Side-chain edits in an antibody against Nocardia PqqD

The target was coenzyme PQQ synthesis protein D (PqqD) from Nocardia. Its site spanned several strands, the adjoining loops and part of a helix, mixing hydrophobic patches with exposed arginines.

Target sequence: MSALTENLTAVVALRPHAVARVTNAGLTMLFDRAKGVMYELNESASTVVGLLAQEPRSLQDIIDALYSEFDGPQEEIAADIQAFIDEFATAGLLTVDAP

Starting antibody Fv: VH: EVQLVQSGAEVKKPGESLKISCKGSGYDFAYYAIGWVRQMPGKGLEWMGYIWPIDSKTRYSEKFKVQVTISADKSISTAYLQWSSLKASDTAMYYCARIVIGFEDSKPKTVWGQGTLVTVSS VL: DIVMTQTPLSLSVTPGQPASISCRSSQSLLFVEDYNFLHWYLQKPGQSPQLLIYEASNRASGVPDRFSGSGSGTDFTLKISRVEAEDVGVYYCMQDLQALYTFGQGTKVEIK

The two are predicted to dock like this:
């Protein structure tokens, strides 16, 4: 488990230049307004972004939501969350802040 | 309720420094960008730049990037706009605004301060 | 920077008559489907700007239905079906597709 999943009180938020929309076809699209780059999100990333688009969320809240929505080993779900958060924080689309 | 409260009107002379403030309340200040907008007398609205208080990253309009400094102190939920040497042409109304971009059907949650009038004259 | 151009810059309207304001952007503001990064603000005399229309066509909370927005891509219109005395002020279109956000020049609406 990465440092993010070890700090469940860390707060994750979308950066102001990151915009997400669910299309009529059911796709979640994330647009980086600073770079002009668009991402098509998979189902778990779409769930995370859907939560963050409402408001900043603790890592615990994100994990709980994904555990309730997806079947599968919880360790694998948490790893997917961690990988997504790491990738998009590195890309400058999310912030992660420890209280 | 979400509010932005700006510091009071200022009357200054050319060459003086000035730092005006914008205090946020009713929300978690660090996670939302604060932008500054100038309105010269009788003129339209111009975005000057903004700051993300969580990491203090800024983005400036090319027009303003060498004229002002935008900063924030998230421990007291306050953003700042600062001049090191005021000019008469800096006479304007200055607004701060909280920038929120929603993903869902929810409406944009943009909140404006009441404005700070800065008058710079000899 | 995305340039936002409003026409006209000034309107003088007889009470109860319609008004129409055009806004053109230097590049498309369309994201996907009906999502346009285009918003309309009203600044009444002595007040901070207030949101009227978001994403080209959605009325903000508390905005009367005589206000409507339309358009997509580069061309947008704000319409007031019946102008009332309380509608006086300066109307701005604004894009938020790119940080740095930009306003149009403003359209001053007066009652004659």
């Amino acid at each position: 488990m990465s440092a993010l999943t070890e700090n469940l009180t860390a707060v994750v938020a979308l950066r102001p230049h990151a915009v997400a929309r669910v299309t009529n076809a059911g796709l979640t699209m994330l647009f980086d307004r600073a770079k002009g780059v668009m991402y098509e999100l998979n189902e778990s990333a779409s769930t995370v972004v859907g939560l963050l688009a409402q408001e900043p969320r603790s890592l615990q809240d994100i994990i709980d939501a994904l555990y309730s929505e997806f079947d599968g080993p919880q360790e694998e779900i948490a790893a997917d969350i961690q990988a997504f958060i790491d990738e998009f924080a590195t890309a400058g689309l999310l912030t992660v802040d420890a209280p | 309720e979400v509010q932005l409260v700006q510091s009071g009107a200022e009357v200054k002379k050319p060459g003086e420094s000035l730092k005006i403030s914008c205090k946020g309340s009713g929300y978690d200040f660090a996670y939302y960008a604060i932008g500054w907008v100038r309105q010269m007398p009788g003129k339209g609205l111009e975005w000057m730049g903004y700051i993300w208080p969580i990491d203090s990253k800024t983005r400036y309009s090319e027009k303003f990037k060498v004229q002002v400094t935008i900063s924030a102190d998230k421990s007291i939920s306050t953003a700042y706009l600062q001049w090191s040497s005021l000019k008469a042409s800096d006479t304007a109304m200055y607004y701060c605004a909280r920038i929120v971009i929603g993903f869902e059907d929810s409406k944009p949650k943009t909140v404006w301060g009441q404005g700070t009038l800065v008058t710079v004259s000899s | 920077d995305i340039v936002m151009t409003q026409t006209p810059l000034s309107l003088s309207v007889t009470p109860g008559q319609p008004a129409s304001i055009s806004c053109r952007s230097s590049q498309s503001l369309l994201f996907v489907e009906d999502y346009n990064f285009l918003h309309w603000y009203l600044q009444k005399p002595g007040q901070s700007p207030q949101l009227l229309i978001y994403e080209a066509s959605n009325r903000a909370s508390g905005v009367p239905d005589r206000f409507s927005g339309s358009g997509s891509g580069t061309d947008f219109t704000l319409k007031i079906s019946r102008v009332e005395a309380e509608d006086v002020g300066v109307y701005y279109c604004m894009q938020d597709l790119q940080a740095l956000y930009t306003f149009g020049q403003g359209t001053k609406v007066e009652i004659k």

Residues are numbered sequentially along each chain. All structures and effects were computed, and none was confirmed by experiment. Each step made one edit to the template, meaning the best design up to that point.

With heavy-chain I54V, the binder was predicted to hold the target less firmly. In CDR-H2, isoleucine had rested against target D97. Valine may have been too short to do so, but the variant could not be placed reliably. The template kept isoleucine.

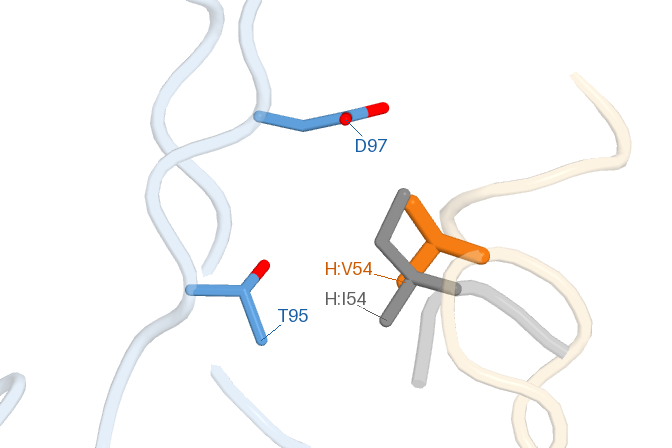
Heavy-chain I54V near target T95 and D97, with the old side chain gray, the new one orange and target residues blue. Here and below, any dashes link polar atoms that lie close in one sampled model; the discussion ignores those that don't recur across predictions.

The next step, light-chain E33T in CDR-L1, lowered predicted affinity and was dropped. Glutamate had lain against target T23 and N24, hydrogen bonding to the backbone and side chain of N24. The variant had no dependable pose, so the decline could not be traced to those bonds.

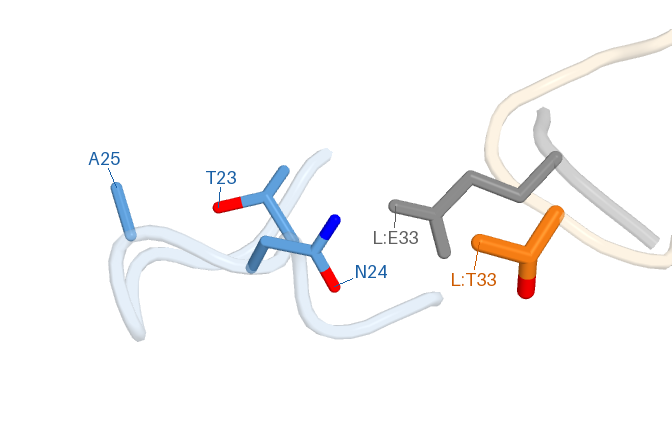
Light-chain E33T beside target T23, N24 and A25.

In silico, the heavy-chain W52Y variant's affinity improved over the template. Tryptophan in CDR-H2 had covered target R15 and P16. Tyrosine kept both contacts, reached target T95 and hydrogen bonded to the backbone of target L14, suggesting that a smaller ring with a polar tip fitted better. Elsewhere, heavy-chain Y50 met target P16, while heavy-chain Y31 stopped packing against target D97. The edit was carried forward.

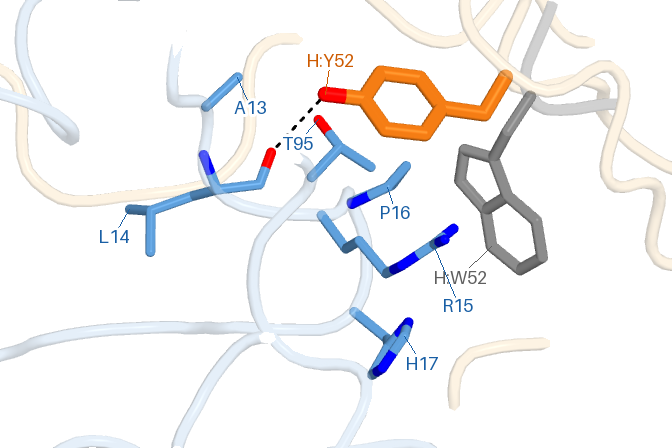
Heavy-chain W52Y among target L14, R15, P16 and T95.

With heavy-chain Y52R, the modelled binder held the target far less firmly. No trustworthy pose emerged, but the edit removed the ring lying on target P16 and probably brought a positive charge close to target R15. Tyrosine stayed.

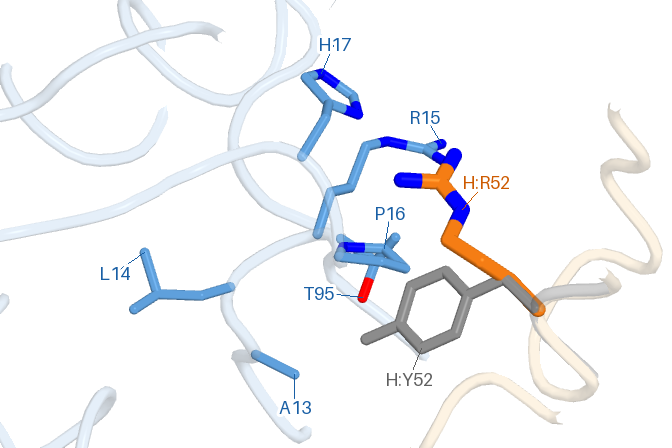
Heavy-chain Y52R, overlaid on the template's pose, near target L14, R15 and P16.

Light-chain F37K modified CDR-L1, and predicted affinity fell sharply. Phenylalanine had nestled against target V19 and F31. The variant's placement was uncertain, though a charged lysine would plausibly be costly to bury on that hydrophobic patch. The edit was discarded.

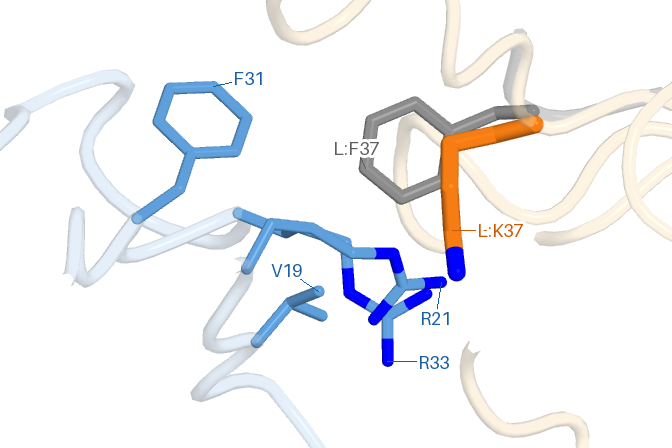
Light-chain F37K, overlaid on the template's pose, near target V19, R21, F31 and R33.

The computed affinity of the light-chain A99E variant exceeded the template's. Alanine in CDR-L3 had only grazed target H17 and R33, whereas glutamate reached target A34. Its extra length may have helped, as may its negative charge near an arginine-bearing loop. The edit joined the template.

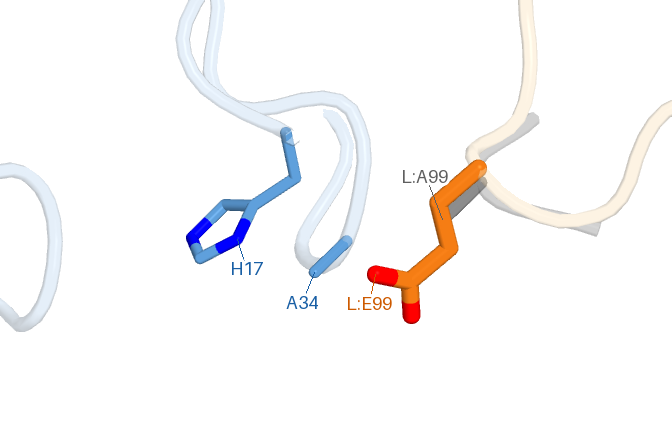
Light-chain A99E beside target H17 and A34.

With light-chain Q98E, the binder was expected to hold the target about as firmly. Both residues merely brushed target R33, so the added CDR-L3 charge formed no salt bridge. Heavy-chain I54 also lost a contact with target T95. Glutamine was retained.

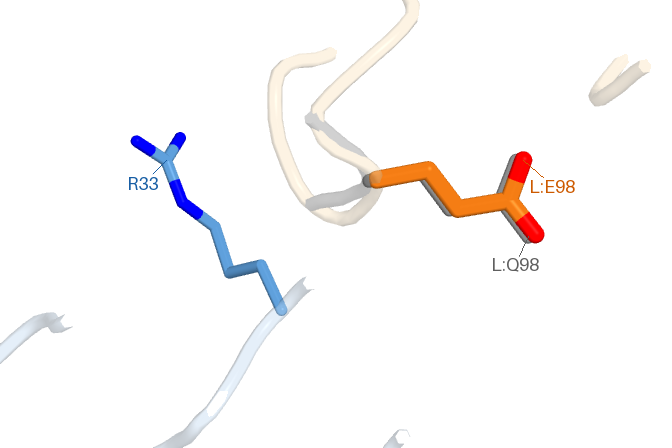
Light-chain Q98E beside target R33.

The following step introduced light-chain E33R, and predicted affinity held steady. Arginine gave up glutamate's packing and hydrogen bonds and scarcely reached target N24. Those bonds therefore seemed dispensable, leaving threonine's earlier decline unexplained. The template was unchanged.

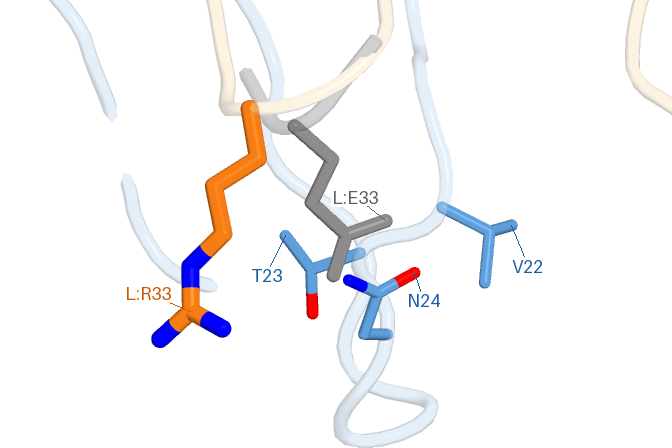
Light-chain E33R near target V22, T23 and N24.

In silico, heavy-chain K57D improved affinity over the template. Lysine in CDR-H2 had sat at the edge of target R15, positive beside positive. Aspartate formed a salt bridge with that arginine, as heavy-chain D55 also did, probably turning repulsion into attraction. This edit was kept.

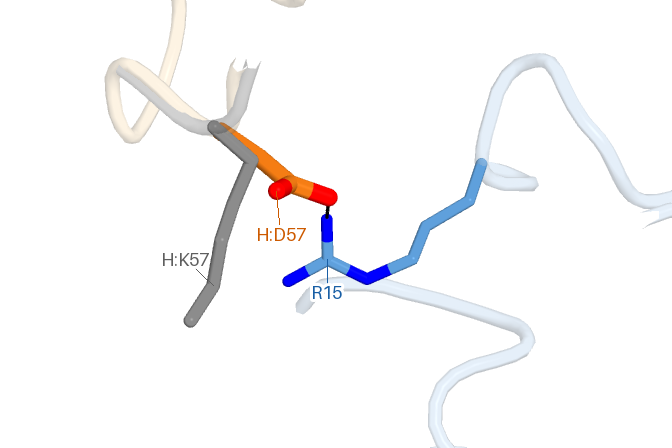
Heavy-chain K57D beside target R15.

With heavy-chain F103R, the modelled binder held the target about as firmly as before. Phenylalanine in CDR-H3 had covered target A20, V22, G50 and A53. Arginine only skimmed target L52 and A53, and heavy-chain E104 lost its contact with target V22. The contacts did not explain why shedding so much packing cost so little. Phenylalanine stayed.

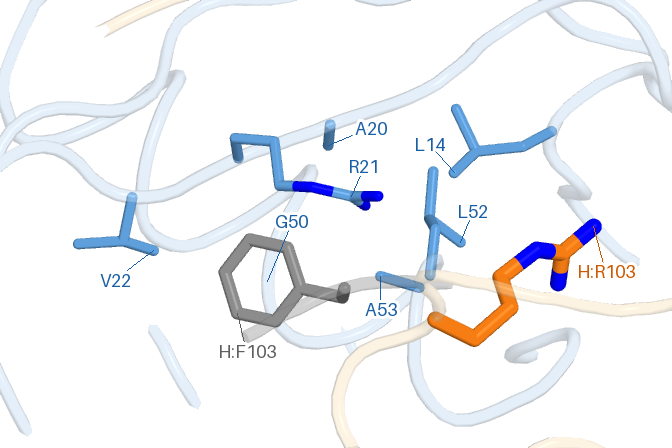
Heavy-chain F103R among target A20, V22, G50, L52 and A53.

Heavy-chain E104S altered the neighbouring position, and computed affinity stayed level. Glutamate had leaned on target V22, while serine hydrogen bonded to that residue's backbone, perhaps an even trade. The edit was not adopted.

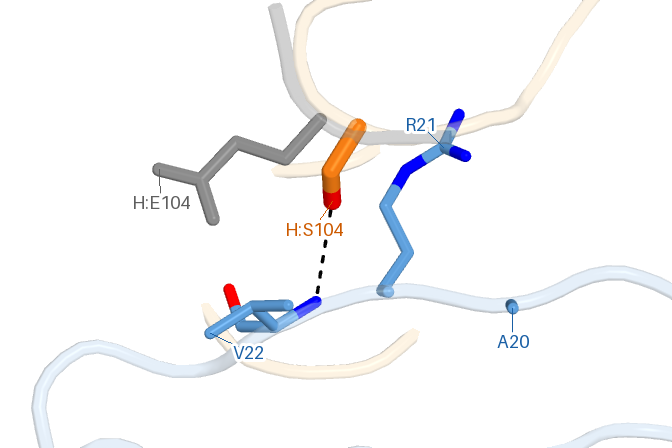
Heavy-chain E104S near target A20, R21 and V22.

The predicted affinity of the heavy-chain I54R variant was on par with the template. Arginine preserved the packing against target D97 and added a salt bridge, while heavy-chain Y52 switched its hydrogen bond from the target's L14 backbone to T95. Taken with valine, this suggested that reach mattered more than charge here. Isoleucine remained.

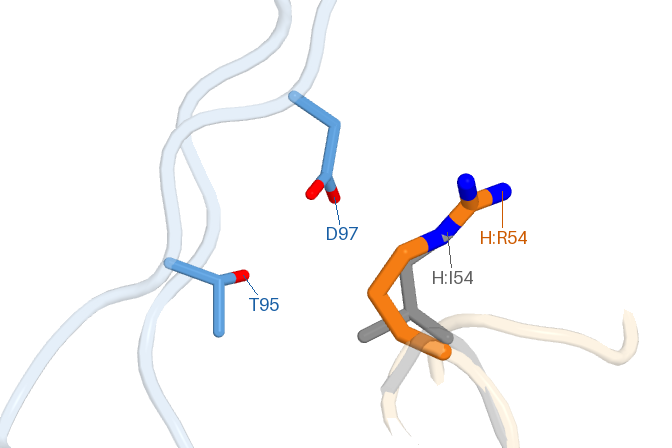
Heavy-chain I54R beside target T95 and D97.

With heavy-chain Y31R, the binder was predicted to hold the target less firmly. Tyrosine in CDR-H1 had spanned target V11, A13 and P56. Arginine kept V11 and P56 and hydrogen bonded to the backbone of target A98, but missed A13. Heavy-chain Y52 also lost its bond to target L14. The new bond apparently could not offset these losses, and the edit was set aside.

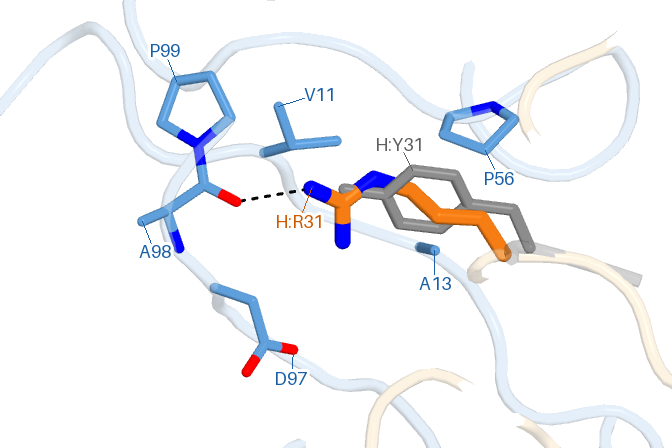
Heavy-chain Y31R among target V11, A13, P56 and A98.

Light-chain L97W enlarged a CDR-L3 side chain, and modelled affinity held steady. Leucine and tryptophan each rested on target F31, so the added bulk found no new partner. The template kept leucine.

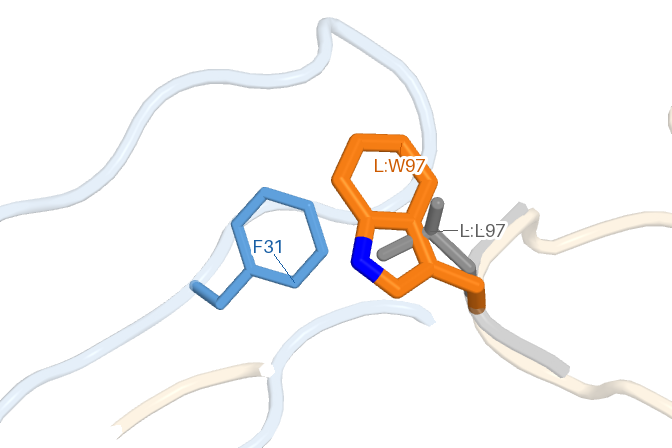
Light-chain L97W beside target F31.

In silico, the heavy-chain Y31L variant's affinity declined steeply relative to the template. Like arginine, leucine touched target V11 and P56 but not A13, and heavy-chain Y52 lost its bond to target L14. Light-chain E33 also lost a hydrogen bond to target N24. In exchange, heavy-chain Y32 met target P56 and heavy-chain Y52 bonded to target T95. Both replacements suggested that tyrosine's broad ring filled this patch and steadied nearby contacts, and it stayed.

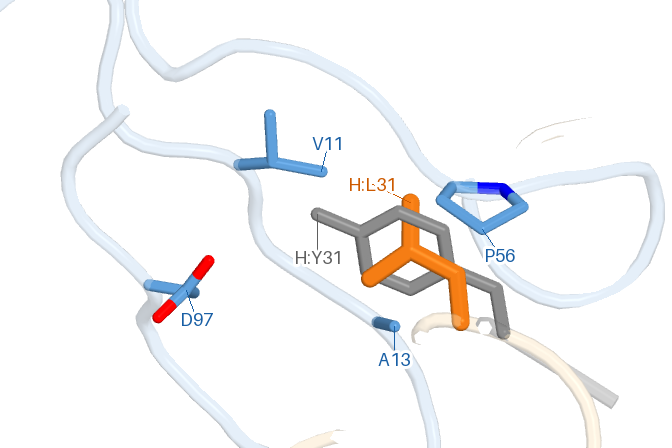
Heavy-chain Y31L among target V11, A13, P56 and D97.

The highest-ranked design combined heavy-chain W52Y and K57D with light-chain A99E, and its predicted binding was far better than that of the start, with a confidently modelled interface.

Final antibody Fv: VH: EVQLVQSGAEVKKPGESLKISCKGSGYDFAYYAIGWVRQMPGKGLEWMGYIYPIDSDTRYSEKFKVQVTISADKSISTAYLQWSSLKASDTAMYYCARIVIGFEDSKPKTVWGQGTLVTVSS VL: DIVMTQTPLSLSVTPGQPASISCRSSQSLLFVEDYNFLHWYLQKPGQSPQLLIYEASNRASGVPDRFSGSGSGTDFTLKISRVEAEDVGVYYCMQDLQELYTFGQGTKVEIK

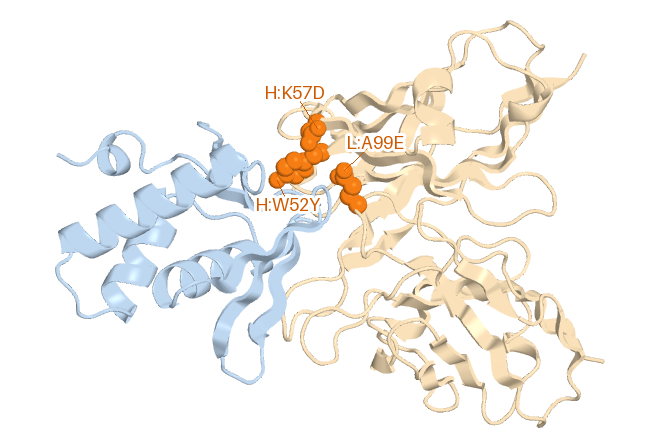
The final complex, with the target pale blue, the binder pale orange and side chains that differ from the start as orange spheres.

The predictions favored aromatic side chains at three positions: heavy-chain Y31 across target V11, A13 and P56, heavy-chain Y52 on target R15 and P16 with a bond to the L14 backbone, and light-chain F37 against target V19 and F31. Acids paired with the target's arginines: heavy-chain D55 and D57 with R15, light-chain E55 with R21 and light-chain D96 with R33, although only D57 was tested. Glutamate was also preferred to alanine at light-chain 99, within reach of target A34.

Heavy-chain 54 and light-chain 33 accepted a long arginine but fared worse with short, branched residues. Heavy-chain 103 and 104 and light-chain 97 and 98 tolerated the edits tried without gain. Above all, the predictions argued against removing the three aromatic rings or placing positive charge beside target R15.